The target was an HTH LytTR-type domain-containing protein from Coriobacteriales.

Target sequence: MMMSTSHLTVQRGSALVRLPLASIIYLESQHHYLVIHTPSGAFRLREKISAYAARLAGEGFTRIHRYYVVNDAWVSRRSAAAVELTTGDQLPVGRRYRL

Starting antibody Fv, numbered sequentially along each chain: VH: EVQLQESGPSLVKPSQTLSLTCSVTGDSITKRVVNWIRKFPGNKLEYMGYITFLDGAVYNPSLESRISITRDTSKNQYYLQLNSVTTEDTATYFCARPYGTFTFDYWGQGTTLTVSS VL: QAVVTQESALTTSPGETVTLTCRSSTGESLEEFDPNWVQEKPDHLFTGLIGGTSKRYPGVPARFSGSLIGDKAALTITGAQTEDEAIYFCALPWGNPPVFGGGTKLTVL

Folding the sequences together gives this model.
Amino acid sequence: MMMSTSHLTVQRGSALVRLPLASIIYLESQHHYLVIHTPSGAFRLREKISAYAARLAGEGFTRIHRYYVVNDAWVSRRSAAAVELTTGDQLPVGRRYRL
Amino acid sequence: EVQLQESGPSLVKPSQTLSLTCSVTGDSITKRVVNWIRKFPGNKLEYMGYITFLDGAVYNPSLESRISITRDTSKNQYYLQLNSVTTEDTATYFCARPYGTFTFDYWGQGTTLTVSS
Amino acid sequence: QAVVTQESALTTSPGETVTLTCRSSTGESLEEFDPNWVQEKPDHLFTGLIGGTSKRYPGVPARFSGSLIGDKAALTITGAQTEDEAIYFCALPWGNPPVFGGGTKLTVL
Repeated sequence: MMMSTSHLTVQRGSALVRLPLASIIYLESQHHYLVIHTPSGAFRLREKISAYAARLAGEGFTRIHRYYVVNDAWVSRRSAAAVELTTGDQLPVGRRYRL
Repeated sequence: EVQLQESGPSLVKPSQTLSLTCSVTGDSITKRVVNWIRKFPGNKLEYMGYITFLDGAVYNPSLESRISITRDTSKNQYYLQLNSVTTEDTATYFCARPYGTFTFDYWGQGTTLTVSS
Repeated sequence: QAVVTQESALTTSPGETVTLTCRSSTGESLEEFDPNWVQEKPDHLFTGLIGGTSKRYPGVPARFSGSLIGDKAALTITGAQTEDEAIYFCALPWGNPPVFGGGTKLTVL
């Protein structure tokens, strides 16, 4: 459990990478990898999206799909079926994740 | 049409502070991100850092002690400041806009800085 | 910090297929990283070509393709054209920051 509310620290190989929460755009599940999307590139970790959804609960991140967790600060438009990000990306909302 | 244009001094003396501007036309920067990249003589590229629309900046660790990236949304401009320059900071400086997950989608024309006494 | 290695120069002819490569000096697998490729033409004209290993940037011709084979990312130009003469850089997102290769100058004769 991370004590910092402004950063997420992740292990990449032998290095620790400290990511500001504000720079995390969205998380994506890809097979055995969790992909963390940032403005400087994407990071792949051998982690589960459910664990990160739990760690980021209450930090302005919303699970919208079994494959996606979004940072609410990066959302430009939301509908029942999709989320549009300020980046121009559009992500689906899973039926179990509709509010 | 969106355009990015870098500007600043062409010559700076060692130990001085470099200040560059990236001016954006054709789109508002209010919800955008910009990257700063420089190209050294000899074709070596270096990623310098970015700023998001949340005013969070992230820097290359090798520059972190000397660099500042800021913006002014009322002027639709981004700024790069690099303190304590040396001749090794001689380069062409670019701002570049990502699109979606594409980090280096659109680039400015670049501005060349020489650091010389 | 890893060094990113590219061929310094390659020569091809119009209509030929040419492959440019990009690899980590440490030999590690690139499967956990999404290489990007950018093109530089004269007068500092940079454009993005490939991101996410194999996704073409908007407007990039179909003759450009990206792939990953073990510890090596590849940019392939199928049916090279004279306007493809340029310097090509790869970027490996080692986290933060991305690291650029030294660039490959492609000559199309």

Every structure and binding outcome here came from a model, and none was measured.

The first variant combined heavy-chain T103S with light-chain F33G and P93N. The predicted verdict was an impaired binder, and the starting design remained the current lead. T103 had rested against target S40, while F33 lay against target R12 and the P93 backbone hydrogen-bonded to it. Losing both an aromatic ring and a rigid proline may have loosened that hold, but the variant could not be placed reliably.

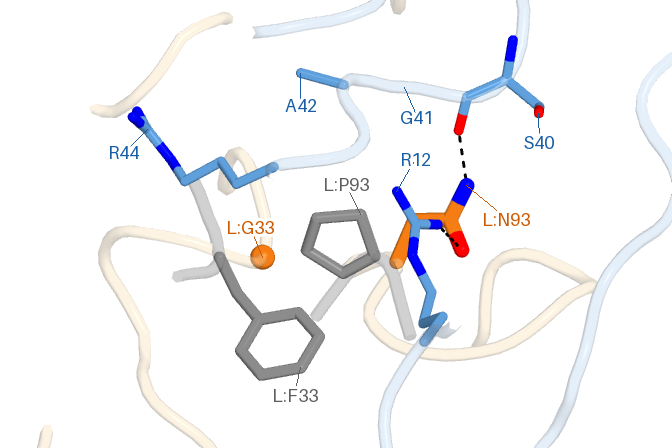
Light-chain P93N and F33G near target R12, S40 and R44, with old side chains gray, new ones orange and target residues blue. Throughout, dashed lines are the polar contacts of just the one model drawn; the text follows the consensus of the predictions, so the two can differ.

With light-chain E32L and G95N, the modelled interaction lost strength against the current lead. E32 had leaned on target R44, and G95 had grazed target R12 and F43. Glycine allows tight fits and backbone turns that other residues resist, but without a dependable pose, neither edit could be singled out.

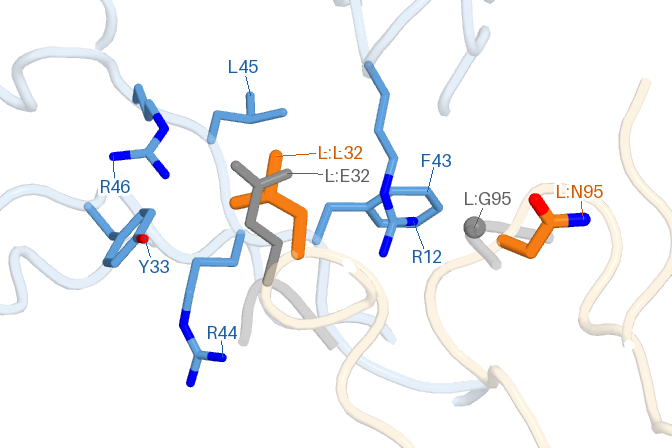
Light-chain E32L and G95N near target R12, F43 and R44.

Swapping in light-chain G95Y and P98K left a much weaker predicted binder. These edits put a large ring at the glycine beside target R12 and F43, and a flexible, charged chain where proline had met target S40. Crowding or charge could have been responsible, though the binding geometry was uncertain.

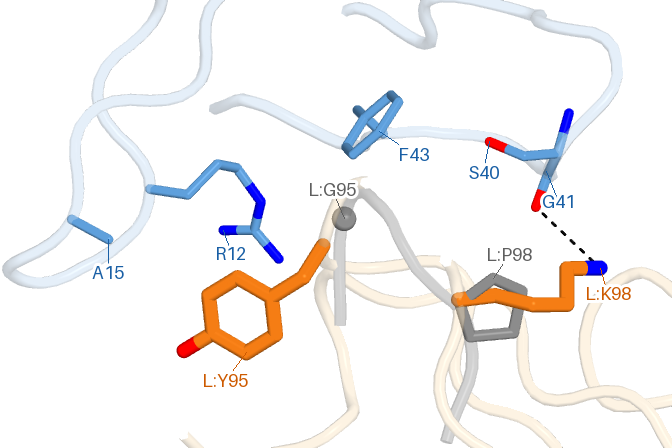
Light-chain P98K and G95Y near target R12, S40 and F43.

With heavy-chain Y50H and V58L, the binder likely ranked far below the current lead. Y50 had hydrogen-bonded to target S23 and covered target P39 and S40, while V58 touched target P20. No trustworthy pose emerged, but the shorter histidine plausibly could not span the same patch.

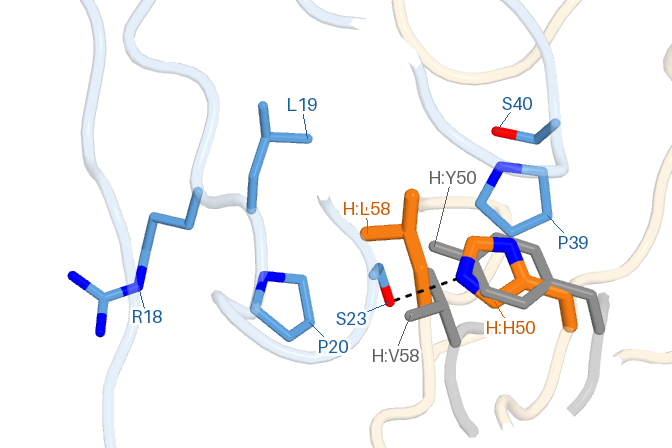
Heavy-chain Y50H and V58L near target P20, S23, P39 and S40.

Next came heavy-chain G100H with light-chain F33E and W94R. The computed verdict was a severely impaired binder. G100 had shared a backbone hydrogen bond with target T87, and both F33 and the W94 backbone had engaged target R12. The placement became unreliable. Trading aromatic residues for charged ones may have been costly, especially with a new arginine near the target's own.

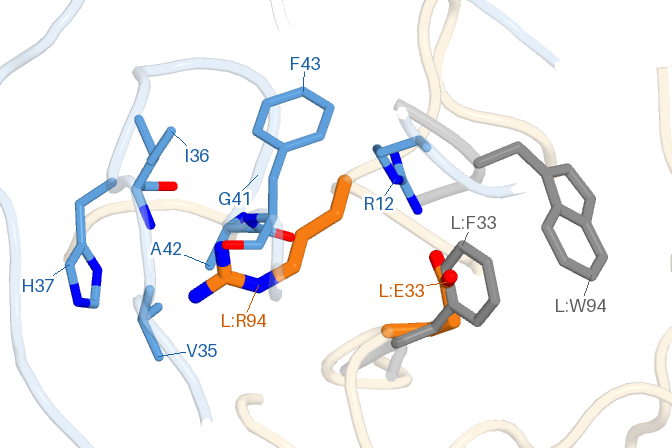
Light-chain W94R and F33E near target R12, H37 and F43, with the variant laid onto the earlier design's pose.

With heavy-chain K31Y and G100K plus light-chain G95W, the predicted interaction lost much of the current lead's strength. K31 had lain against target T86, G100 by target T87, and G95 by target R12 and F43. Both glycines gained large side chains, which may have strained their loops, but no clear pose was available to check this.

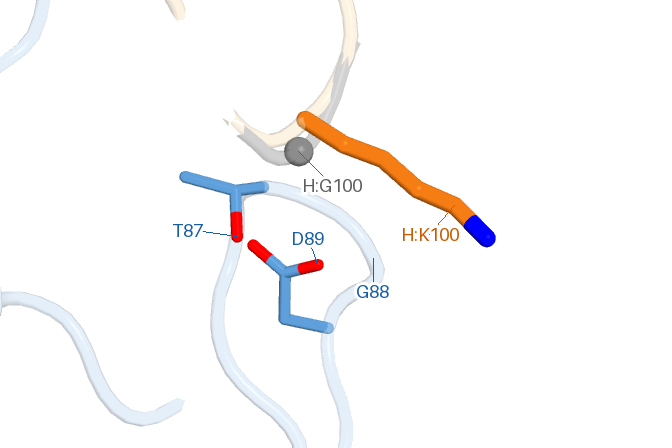
Heavy-chain G100K near target T87, G88 and D89.

Swapping in heavy-chain N35Y and L54Y gave a far weaker binder in the model. N35 had only brushed target P39, and L54 had sat against A22 on a target helix. The tyrosines may have been too bulky for these sites, although their positions could not be established.

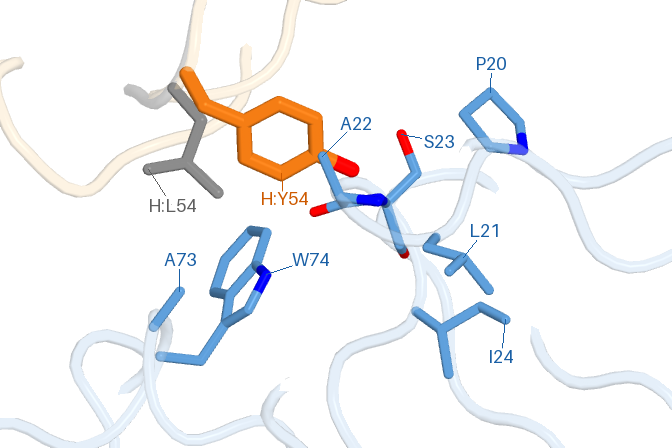
Heavy-chain L54Y near target A22, A73 and W74, with the variant laid onto the earlier design's pose.

With heavy-chain R32G and light-chain E32L, the binder likely ranked above the current lead, and both edits were carried forward. Heavy-chain R32 had hydrogen-bonded to the backbone of target T86, whereas the glycine made no lasting contact. Light-chain E32 had leaned on target R44. The leucine instead lay against target Y33, a suitable partner for a nonpolar side chain, and formed a backbone-to-backbone hydrogen bond with R44. E32L had also appeared in a losing variant alongside G95N, so its companion edits evidently mattered.

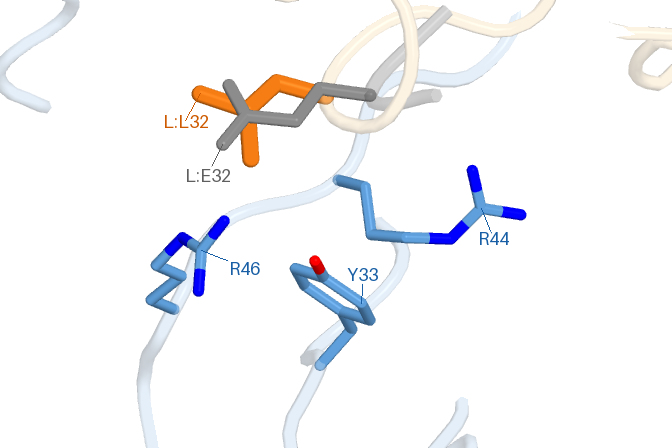
Light-chain E32L near target Y33, R44 and R46.

The following variant carried heavy-chain Y50L and T103S. The predicted verdict was an impaired binder. Serine kept the threonine's contact with target S40 and added hydrogen bonds to the backbone of target P39, S40 and G41. Leucine, however, only skimmed S40, giving up the tyrosine's bond to target S23 and its contact with P39. That loss probably outweighed the new bonds, although both edited positions had also been changed in earlier losing variants.

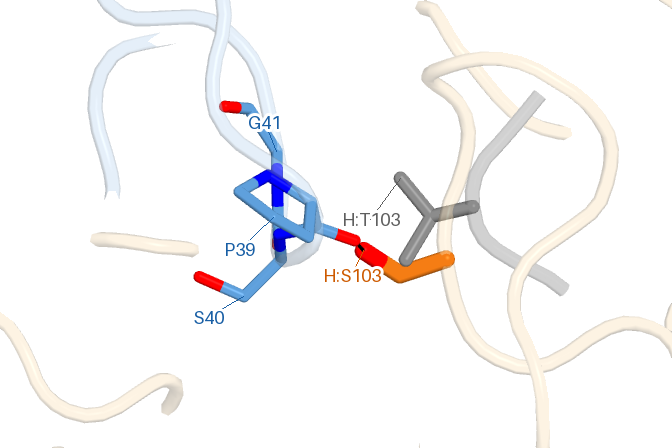
Heavy-chain T103S near target P39, S40 and G41.

With heavy-chain F53H and G56F plus light-chain P98W, the modelled interaction gained greatly over the current lead, and all three edits were kept. H53 preserved the phenylalanine's contacts with target W74 and T86, and its polar ring added a hydrogen bond to the backbone of target A73. Where G56 had made no stable contact, F56 covered the nonpolar target residues P20 and A22. W98 extended the proline's contact from target S40 to G41.

Elsewhere, heavy-chain V33 left target P39, and heavy-chain Y50 lay less closely against target S23 and S40. The newly covered surface and added bond presumably more than compensated, but the credit belonged to the edits as a group.

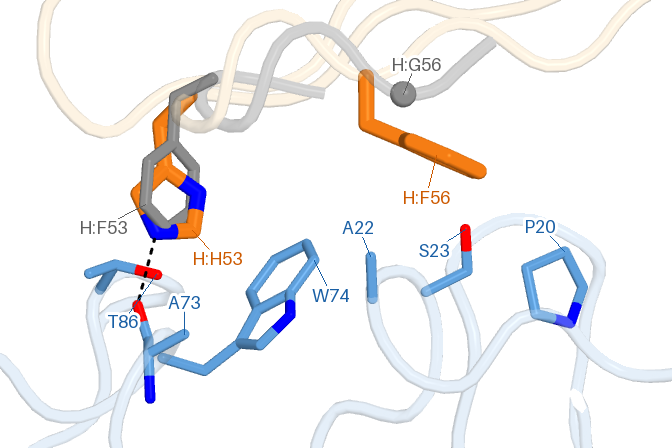
Heavy-chain F53H and G56F near target P20, A22, A73 and W74.

Swapping in heavy-chain K31R and light-chain P97I produced a stronger predicted binder, which became the current lead. K31 had by then only grazed target S76 and T86. Arginine, with its longer reach, settled against T86 and formed a salt bridge with E84 on a target strand. I97 touched target S40 as lightly as the proline had, making the arginine the more visible, though unproven, explanation.

Other contacts shifted too. Heavy-chain V33 regained target P39, heavy-chain L54 met target W74, and light-chain F33 reached target G13. Light-chain E31 lost a salt bridge with target R46, and light-chain P93 lost its backbone bond to target R12.

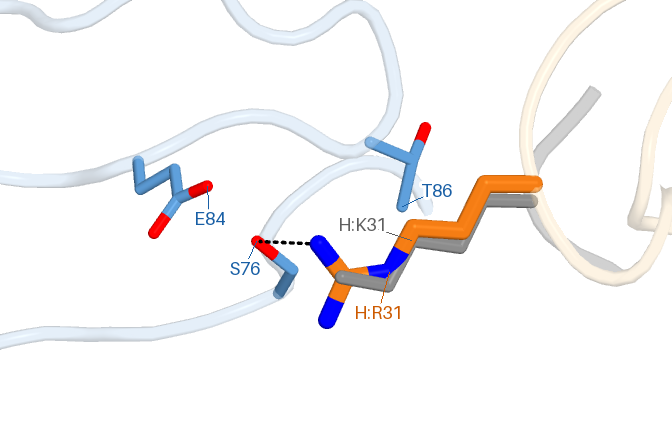
Heavy-chain K31R near target S76, E84 and T86.

With heavy-chain F56V, G100H and T101D, the binder likely ranked alongside the current lead, which was retained. The small valine surrendered the ring's coverage of target P20 and A22, just brushing A22 and S23. G100 now had only faint contact with target T87 and D89, whereas histidine lay against target G88 and D89 and hydrogen-bonded to D89. D101 skimmed that same acidic residue and lost the threonine's light contact with target H37. Gains and losses may have cancelled, and G100H, previously part of a losing variant, was tolerated here.

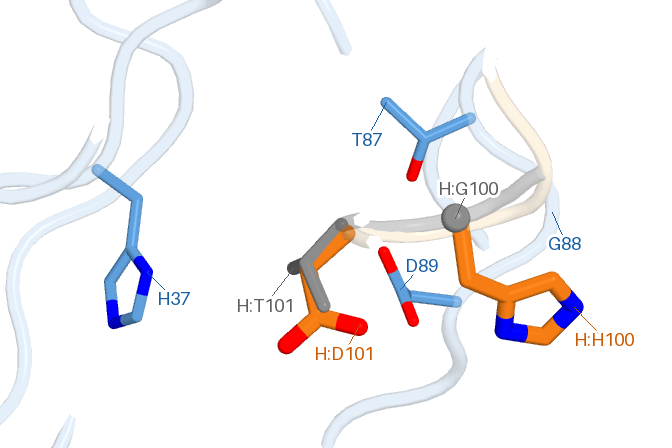
Heavy-chain G100H and T101D near target H37, T87, G88 and D89.

Another variant paired heavy-chain V33F with light-chain I97L. The computed verdict was a roughly equivalent binder, and the current lead stayed. Phenylalanine kept the valine's contacts with target P39 and W74 and added target T87, while L97 remained marginal at target S40. The heavy-chain G32 backbone gained a hydrogen bond to target T86, but heavy-chain R31 lost its salt bridge with target E84, suggesting an even trade.

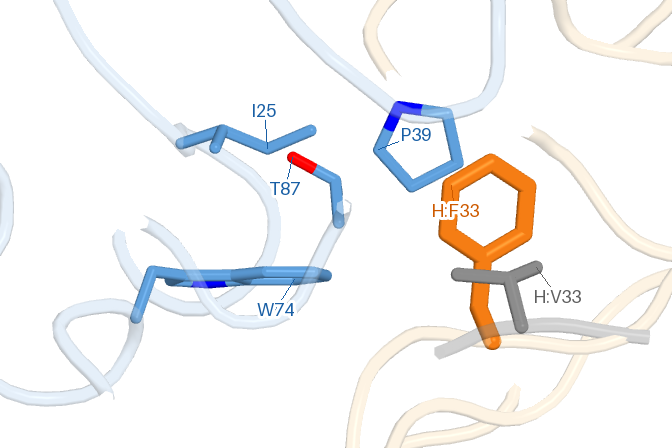
Heavy-chain V33F near target P39, W74 and T87.

With light-chain F33Y and P93L, the predicted interaction fell far below the strength of the current lead. Y33 stayed against target R12 and hydrogen-bonded to the backbone of target R12 and S14, but no longer lay on target G13. L93 exchanged the proline's close fit against R12 for a backbone bond to it and contacts with target G41 and F43. Light-chain L32 and W98 gained hydrogen bonds to target R12 and S40, respectively, and heavy-chain Y50 regained S40.

Against these gains, heavy-chain R31 lost its bridge to target E84, Y50 lost its bond to target S23, and light-chain E28 left target G13. The contacts did not readily explain so large a drop, though losses in both chains suggested a shifted fit.

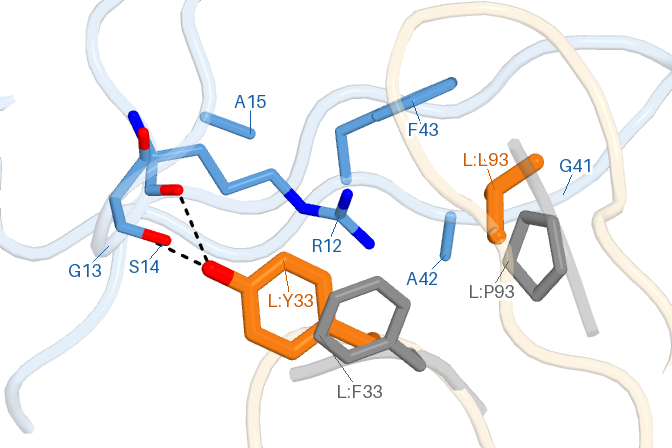
Light-chain P93L and F33Y near target R12, G13, S14 and F43.

Swapping in light-chain P93R and G95R left a much weaker binder in the model. P93 had rested on target R12, and the G95 backbone had hydrogen-bonded to it. No convincing pose was found. Arginines here may have repelled R12 or disrupted a loop shaped by proline and glycine.

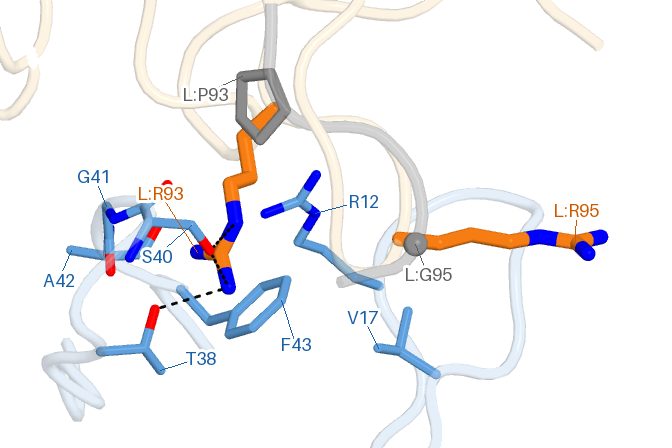
Light-chain P93R and G95R near target R12, S40 and F43.

The best design overall carried heavy-chain K31R, R32G, F53H and G56F with light-chain E32L, P97I and P98W. It was predicted to bind far better than the start, with a confidently modelled interface.

Final sequence: VH: EVQLQESGPSLVKPSQTLSLTCSVTGDSITRGVVNWIRKFPGNKLEYMGYITHLDFAVYNPSLESRISITRDTSKNQYYLQLNSVTTEDTATYFCARPYGTFTFDYWGQGTTLTVSS VL: QAVVTQESALTTSPGETVTLTCRSSTGESLELFDPNWVQEKPDHLFTGLIGGTSKRYPGVPARFSGSLIGDKAALTITGAQTEDEAIYFCALPWGNIWVFGGGTKLTVL

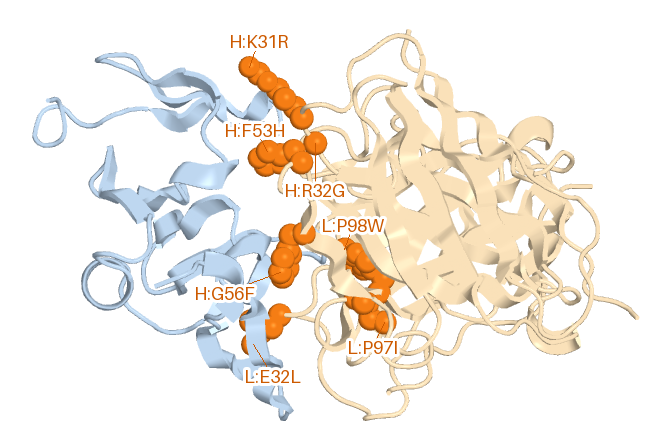
The whole final complex, with the target pale blue, the binder pale orange and side chains that differ from the start as orange spheres.

For the heavy chain, the predictions favored nonpolar coverage supported by well-placed polar groups. V33, T52, H53 and L54 gathered around target W74, with the H53 ring also bonding to the target A73 backbone. Aromatic F56 covered target P20 and A22, Y50 spanned target S23 and P39, and the long, positive R31 reached target E84.

For the light chain, they favored F33, P93 and the G95 backbone around target R12, with E28 hydrogen-bonding to target S14. Nonpolar L32 and acidic D34 met target R44, while N96 and the broad ring of W98 held the target's S40 loop.

The predictions argued against shortening heavy-chain Y50, putting tyrosines at heavy-chain 35 and 54 together, or replacing light-chain F33, P93 or G95, particularly with charged residues near target R12. Since every variant combined edits, these were patterns rather than isolated effects. Extra hydrogen bonds did not ensure stronger predicted binding when established contacts were lost along the way.